Interviewer: The target is a HIT-like protein from Bacillota, with this sequence: MDDCIFCKIANKEIPSTKIYEDEYVYAFLDLNPQAKHHALIIPKQHSLSDINDIDEDNCEIIGRMFYAAKKVSDILGISKSGVRIINNTGKDAHQTVRHIHIHVLGGQDMAERLI

The starting minibinder has this sequence: SAEVRRLLPEAARYAPPREMRFYVAVFEFLATGGPLPGNPSREEQLRRFAAFLRREIARGRAAQ

Predicted complex (target, then binder):
Amino acid sequence: MDDCIFCKIANKEIPSTKIYEDEYVYAFLDLNPQAKHHALIIPKQHSLSDINDIDEDNCEIIGRMFYAAKKVSDILGISKSGVRIINNTGKDAHQTVRHIHIHVLGGQDMAERLI
Amino acid sequence: SAEVRRLLPEAARYAPPREMRFYVAVFEFLATGGPLPGNPSREEQLRRFAAFLRREIARGRAAQ
């Protein structure tokens, strides 16, 4: 079974542009940005593939990811102008990497409709 | 940059196509942009990427 690309990024095996990092999570620039500022935030450990893997015992990491989104928003200078945070789970959301992650988007006007 | 460009085709002999598409995207990003403050330099990131590709090639050859 091939290694997870996000695990390789979190372990610094593959280059990325770090925005924020702590004990639990790693945040880096998306290579194909969909907004002026587009970051990804991942847990360093590959314990959850998507939101369907969240339970009462493991949900603390989700809080750590959202705390990191606050830090990322401050670092990118988009806290006041506006931030959109997205998790894509499953086929209809076009999830391609089975390592739970959130997108942090901002730095421009984003459509009011979510789709 | 020249070293990564030479190593990518060799890595493709051993790495799955999905991983290779990502590796190419990383190289293109490094070739066209600079890192944010607090990150290793572009040259350092390219050196690390070359080292990574060499390890992947060696792993692929050993598995044959």
């Amino acid at each position: 079974m091939d290694d997870c690309i996000f695990c390789k990024i979190a372990n610094k095996e593959i280059p990325s542009t770090k925005i924020y990092e702590d004990e639990y999570v790693y945040a880096f620039l998306d290579l194909n940005p969909q907004a002026k500022h587009h970051a990804l935030i991942i847990p360093k450990q590959h314990s959850l593939s998507d939101i369907n893997d969240i339970d009462e015992d493991n949900c603390e990491i989700i809080g750590r990811m959202f705390y990191a989104a606050k830090k990322v928003s401050d670092i990118l200078g988009i806290s006041k102008s506006g931030v959109r945070i997205i998790n894509n789970t499953g086929k209809d959301a076009h999830q391609t990497v089975r390592h739970i992650h959130i997108h942090v988007l901002g730095g421009q006007d984003m459509a009011e409709r979510l789709i | 940059s020249a070293e990564v460009r030479r190593l990518l085709p060799e890595a493709a002999r051993y790495a799955p196509p999905r991983e290779m598409r990502f590796y190419v995207a990383v190289f293109e990003f490094l070739a066209t942009g600079g890192p944010l403050p607090g990150n290793p330099s572009r040259e350092e990131q390219l050196r690390r990427f070359a080292a990574f590709l060499r390890r992947e090639i060696a792993r692929g050859r050993a598995a044959q």

Designer: All the structures here are predicted, and every binding outcome is inferred from them rather than measured.

Interviewer: What does Phe22Glu, in the binder's second helix, do?

Designer: The predicted effect is neutral, so the starting design remains the running best. Phe22 rests against the target's Ile5, Ile9, Ile14 and Leu31, all hydrophobic. With a charged glutamate there, the binder cannot be placed reliably on the target, so there are no new contacts to explain the tie.

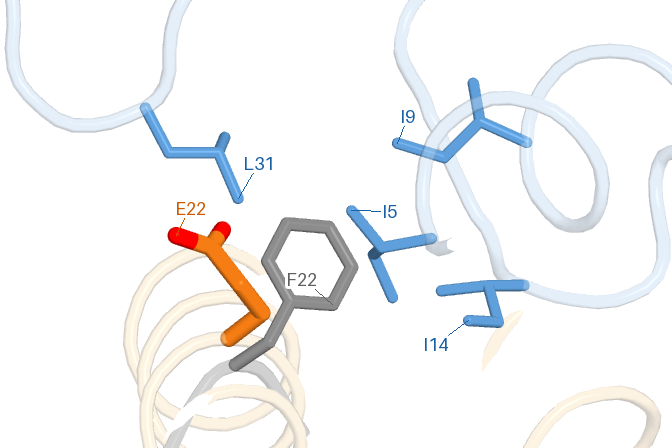
Phe22Glu is shown with the old side chain in gray, the new one in orange, and target residues Ile5, Ile9, Ile14 and Leu31 in blue. Only one of the repeated predictions is pictured each time, with dashes for its possible hydrogen bonds; the text goes by what most predictions agree on, which may be fewer bonds.

Interviewer: How about Glu19Ile/Phe22Gln, both in that helix?

Designer: This mutant comes out level in the prediction and is set aside. The binder's Glu19 touches target Ile5 and forms a salt bridge with target Lys8, whereas isoleucine only grazes the target's Asp3 and Ile5. Gln22 keeps just Ile5 from the phenylalanine's partners, and binder Tyr23 loses its hydrogen bond to Lys8. Either those contacts matter little here or the mutations offset each other.

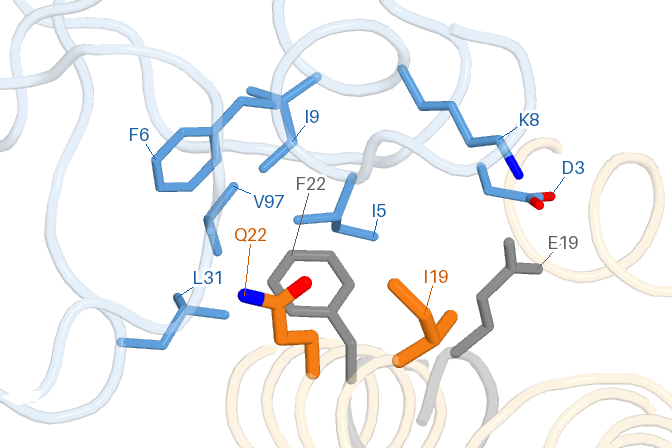
Glu19Ile/Phe22Gln appears with target residues including Asp3, Ile5, Lys8 and Leu31.

Interviewer: And Phe29Met/Gly60Arg, in the second and third helices?

Designer: The predicted effect is strongly positive, making this the running best. Where Phe29 touches only target Leu31, the flexible methionine also reaches the target's Pro15 and Ser16. Position 60 has no lasting target contact before or after.

Elsewhere, binder Gln45 gains a hydrogen bond to the Ser16 backbone, and binder Arg55 and Glu56 form salt bridges with target Glu13 and Lys8, respectively. Binder Glu19 lets go of Ile5 and Lys8, and binder Phe22 of target Ile9. Since the mutations arrive together, this mutant alone cannot divide the credit.

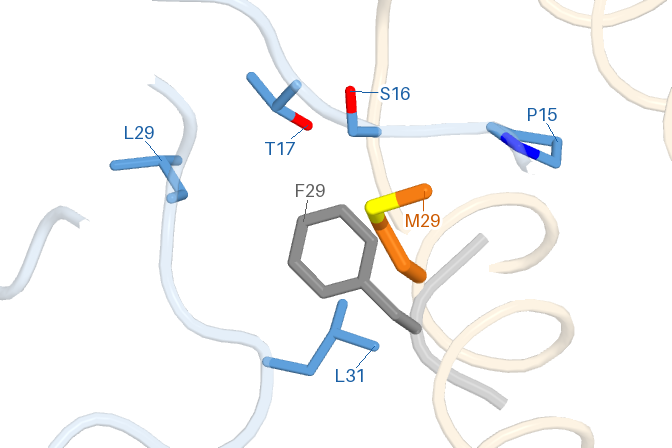
Phe29Met is drawn beside target Pro15, Ser16, Thr17, Leu29 and Leu31.

Interviewer: What happens with Gly34Pro, in the loop between those helices?

Designer: It comes out ahead in the prediction and is carried forward. Neither residue touches the target consistently in this comparison, so contacts don't explain the gain. Proline restricts a backbone that glycine leaves free, which may steady the loop.

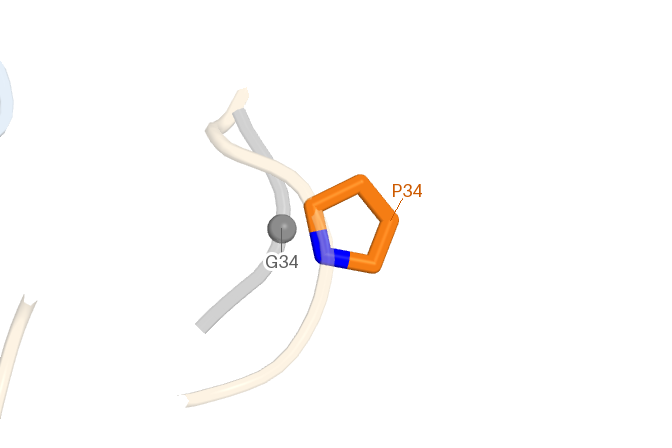
Gly34Pro is shown with no target residue near enough to draw.

Interviewer: What about Phe52Leu, in the third helix?

Designer: That mutant falls behind in the prediction, so Phe52 stays. The ring lies against the target's Lys8, Glu13 and Ile14, and leucine holds only Lys8 and Ile14. Binder Arg55 also loses touch with Glu13, though binder Arg48 picks up target Lys12. Even charged residues have nonpolar stems, and a broad ring probably covers them better than leucine can.

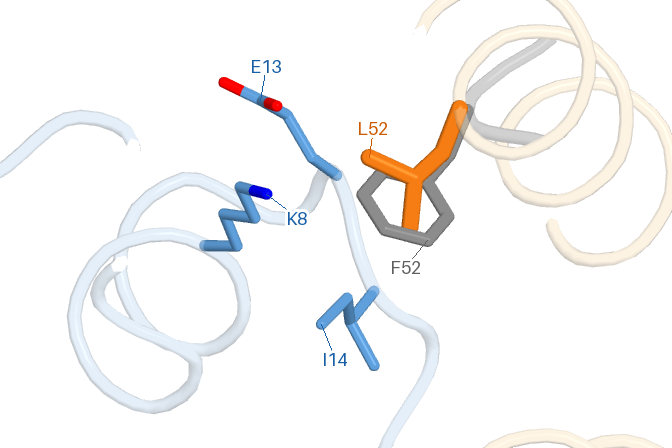
Phe52Leu appears beside target Lys8, Glu13 and Ile14.

Interviewer: How does Glu28Arg, in the second helix, fare?

Designer: The prediction is essentially unchanged, and the running best keeps Glu28. Neither side chain stays in contact with the target, which may be why even a reversal of charge is tolerated.

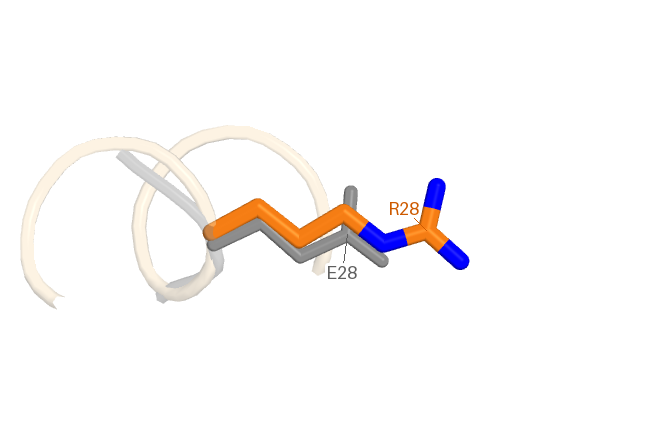
Glu28Arg is shown without target residues, as none lies close enough.

Interviewer: Back at position 52, what does Phe52Ile do?

Designer: Its predicted effect is strongly negative. Isoleucine touches target Pro15 in place of the ring's partners, Lys8, Glu13 and Ile14. The binder's Met29 and Gln45 both lose Pro15, and its Arg55 loses Glu13. Isoleucine is smaller than phenylalanine and, unlike leucine, branches right beside the backbone, so this site appears to care about reach and shape as well as hydrophobicity.

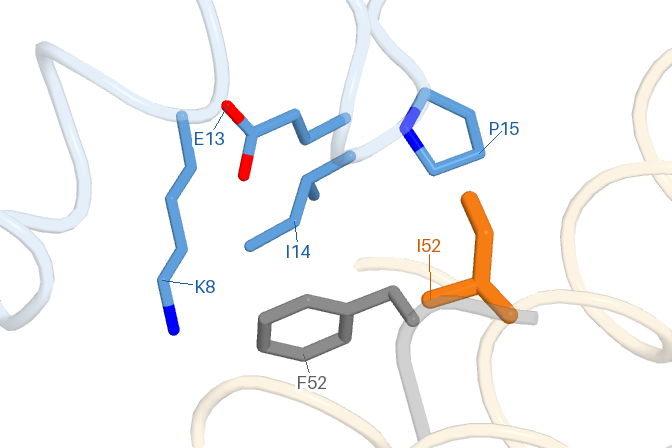
Phe52Ile is drawn with target Lys8, Glu13, Ile14 and Pro15.

Interviewer: And Asn39Tyr, in the binder's loop?

Designer: It comes out far behind in the prediction. Asn39 nestles against the target's Thr17 and Lys18 and hydrogen bonds to the Lys18 backbone. The mutant's position on the target is too uncertain to describe. Plausibly, a short amide fits close to that backbone in a way that a bulky ring cannot.

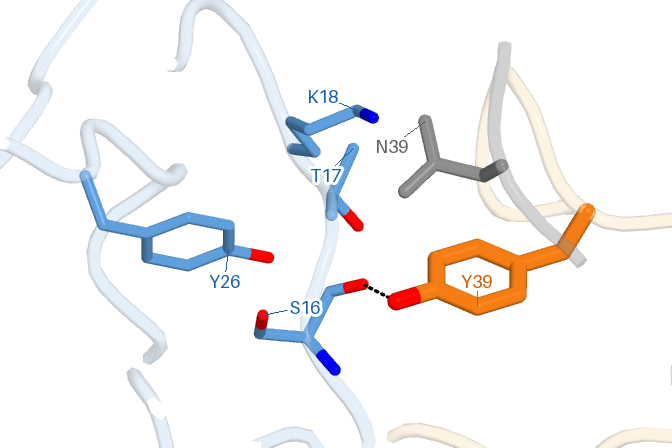
Asn39Tyr appears with target Ser16, Thr17, Lys18 and Tyr26.

Interviewer: What if Met29Phe restores the starting residue?

Designer: The predicted effect is large and negative, so Met29 stays. Phenylalanine keeps target Leu31 and adds target Leu29, but gives up Pro15 and Ser16. The binder's Ala25, Val26 and Arg55 also lose the target's Leu31, Pro15 and Glu13, respectively. Because binder Arg60 remains, this isolates position 29 and suggests that methionine contributes to the earlier double mutant's gain. A flexible, unbranched chain may settle where a rigid ring disturbs its neighbors.

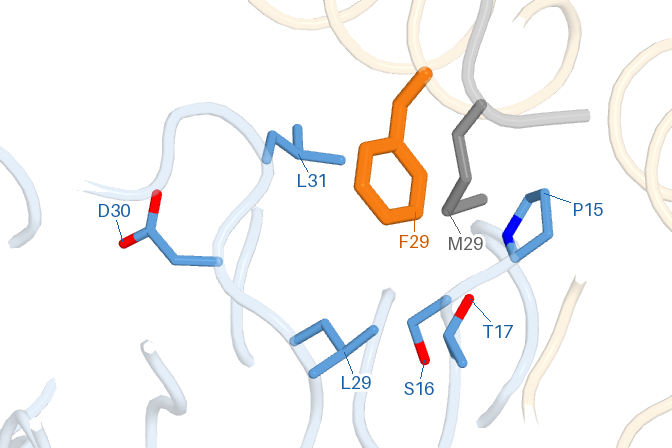
Met29Phe is shown among target residues including Pro15, Ser16, Leu29 and Leu31.

Interviewer: One helical turn earlier, how does Val26Met compare?

Designer: The prediction puts it far behind the running best. Valine touches target Pro15, while methionine reaches the target's Ile14 and Leu31 too, and binder Leu36 gains target Leu29. But binder Met29 loses Pro15 and Ser16, and binder Gln45 loses Pro15. The longer side chain seems to make its contacts at its neighbors' expense.

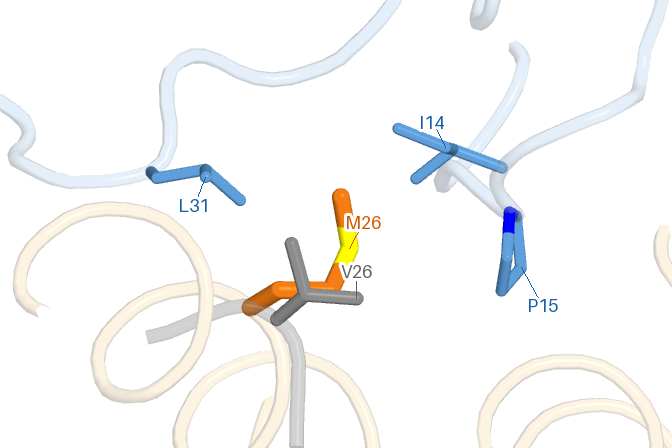
Val26Met is drawn beside target Ile14, Pro15 and Leu31.

Interviewer: What about Ala25Phe, next door?

Designer: Here the predicted effect is strongly negative, and alanine stays. Both residues touch target Leu31, and the only contact lost is between binder Arg55 and target Glu13. That hardly explains so large a drop, though the ring may be too bulky for this spot.

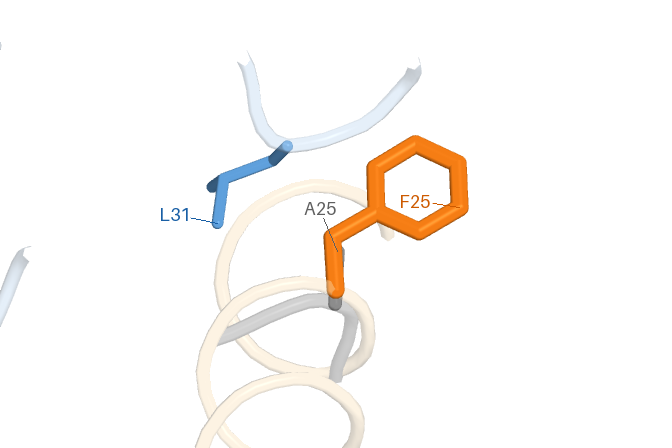
Ala25Phe appears next to target Leu31.

Interviewer: What does Phe22Glu do on the current running best?

Designer: This time it comes out ahead in the prediction and becomes the running best. Phenylalanine touches the target's Ile5, Ile14 and Leu31, while glutamate keeps only Ile5, and the binder shifts on the target. Binder Val26 trades target Pro15 for Leu31, and binder Met29 trades target Pro15 and Ser16 for Leu29. Binder Glu19 also ends up near target Asp3, a normally unfavorable pairing of like charges.

The contacts offer no obvious reason for the gain. Since the same mutation is neutral in the starting design, its benefit may depend on a new seating that the intervening mutations allow.

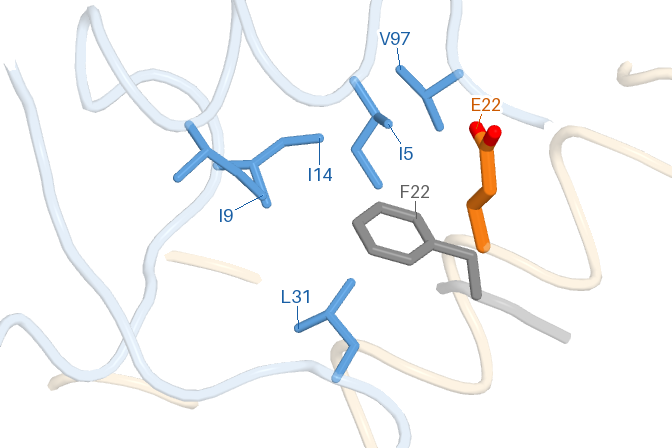
Phe22Glu is shown with target Ile5, Ile9, Ile14, Leu31 and Val97.

Interviewer: And Glu28Arg on this background?

Designer: Again the predicted effect is neutral, and the mutation is left out. Neither residue engages the target steadily. Binder Arg48 loses its contact with target Pro15, at no evident cost.

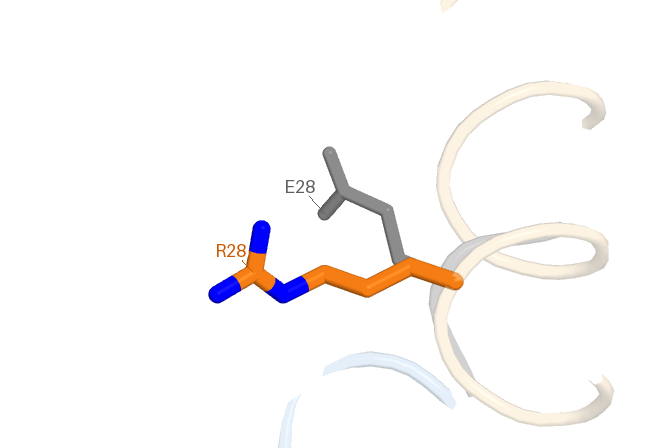
Glu28Arg appears with no target residue within drawing distance.

Interviewer: How does Met29Gln turn out?

Designer: It ties with the running best in the prediction, so methionine is retained. Met29 now lies against the target's Leu29, Leu31 and Pro33. Glutamine keeps Leu31 and hydrogen bonds to target Thr17, while binder Glu56 is no longer close to the like charge of target Glu13. Glutamine is also flexible and unbranched, and these polar changes may make up for the lost packing.

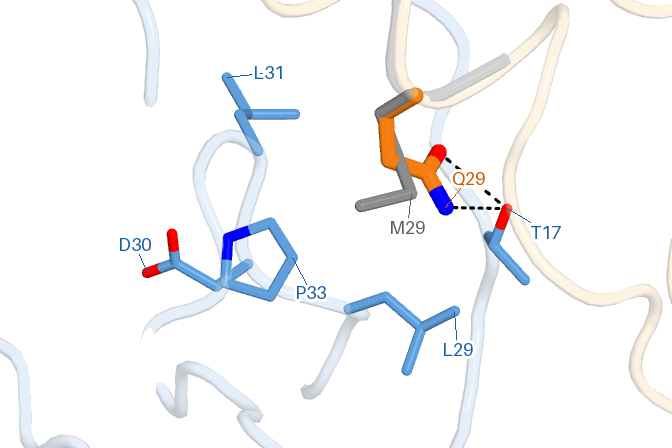
Met29Gln is drawn with target Thr17, Leu29, Asp30, Leu31 and Pro33.

Interviewer: What is the effect of Ala25Tyr?

Designer: It is negative in the prediction. Tyrosine keeps alanine's contact with target Leu31 and adds hydrogen bonds to that residue's backbone and to target Asp30, so the contacts alone don't explain the loss. Both aromatic replacements at position 25 do worse than alanine, which suggests a cost of bulk that hydrogen bonds do not fully repay.

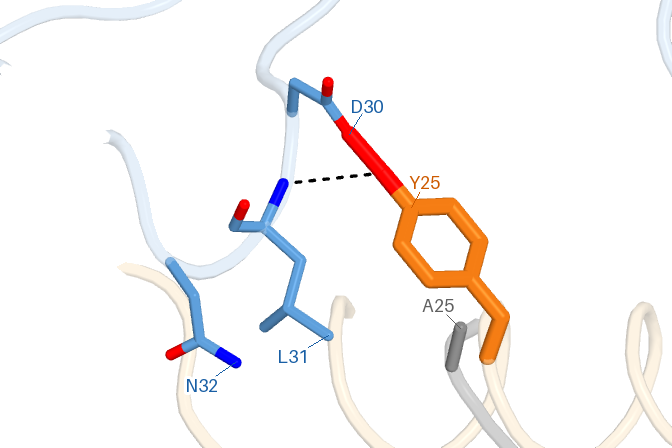
Ala25Tyr appears beside target Asp30, Leu31 and Asn32.

Interviewer: And Tyr23Arg, also in the second helix?

Designer: That mutant lands far behind in the prediction. Tyr23 only brushes the target's Lys8 and Ile14, yet with arginine no dependable arrangement of the complex emerges. A positive charge near Lys8 may be unwelcome, or the ring may support the binder's own fold, but such light contacts cannot settle the cause.

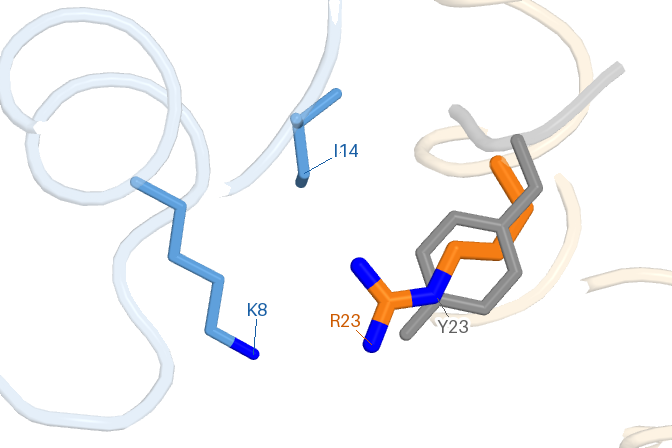
Tyr23Arg is shown with target Lys8 and Ile14.

Interviewer: Which design is best overall?

Designer: The one carrying Phe22Glu/Phe29Met/Gly34Pro/Gly60Arg. It comes out far ahead of the start in the prediction, and its interface is modelled with confidence. Its sequence is: SAEVRRLLPEAARYAPPREMREYVAVFEMLATGPPLPGNPSREEQLRRFAAFLRREIARRRAAQ

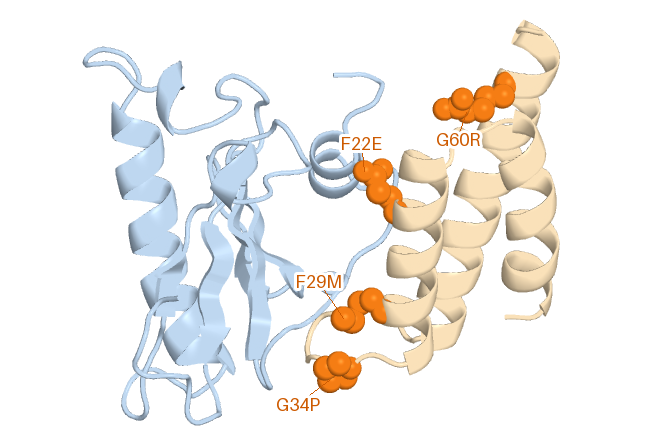
The whole final complex is shown with the target in pale blue, the binder in pale orange, and side chains that differ from the start as orange spheres.

Interviewer: So what does this target want from a binder?

Designer: The predictions favor closely fitted, mostly nonpolar cover for the target's Ile14, Pro15, Leu29 and Leu31. On the binder's second helix, that means small Ala25, compact Val26 and a flexible, unbranched residue at 29, either methionine or glutamine. On the third, it means an aromatic Phe52 across target Lys8, Glu13 and Ile14. Binder Leu30, Leu36 and Phe49 add to the packing, though no mutant tests them.

The binder's short Asn39 and its Gln45 supply hydrogen bonds to the target backbone at Lys18 and Ser16. The predictions also favor proline at binder position 34, tyrosine over arginine at 23, and glutamate at 22 with the other retained mutations in place. Position 28 accepts either charge.

They disfavor aromatic rings at binder positions 25, 29 and 39, methionine at 26, and leucine or isoleucine at 52. At 25 and 26 especially, they prefer the smaller side chain even when a larger one touches more of the target.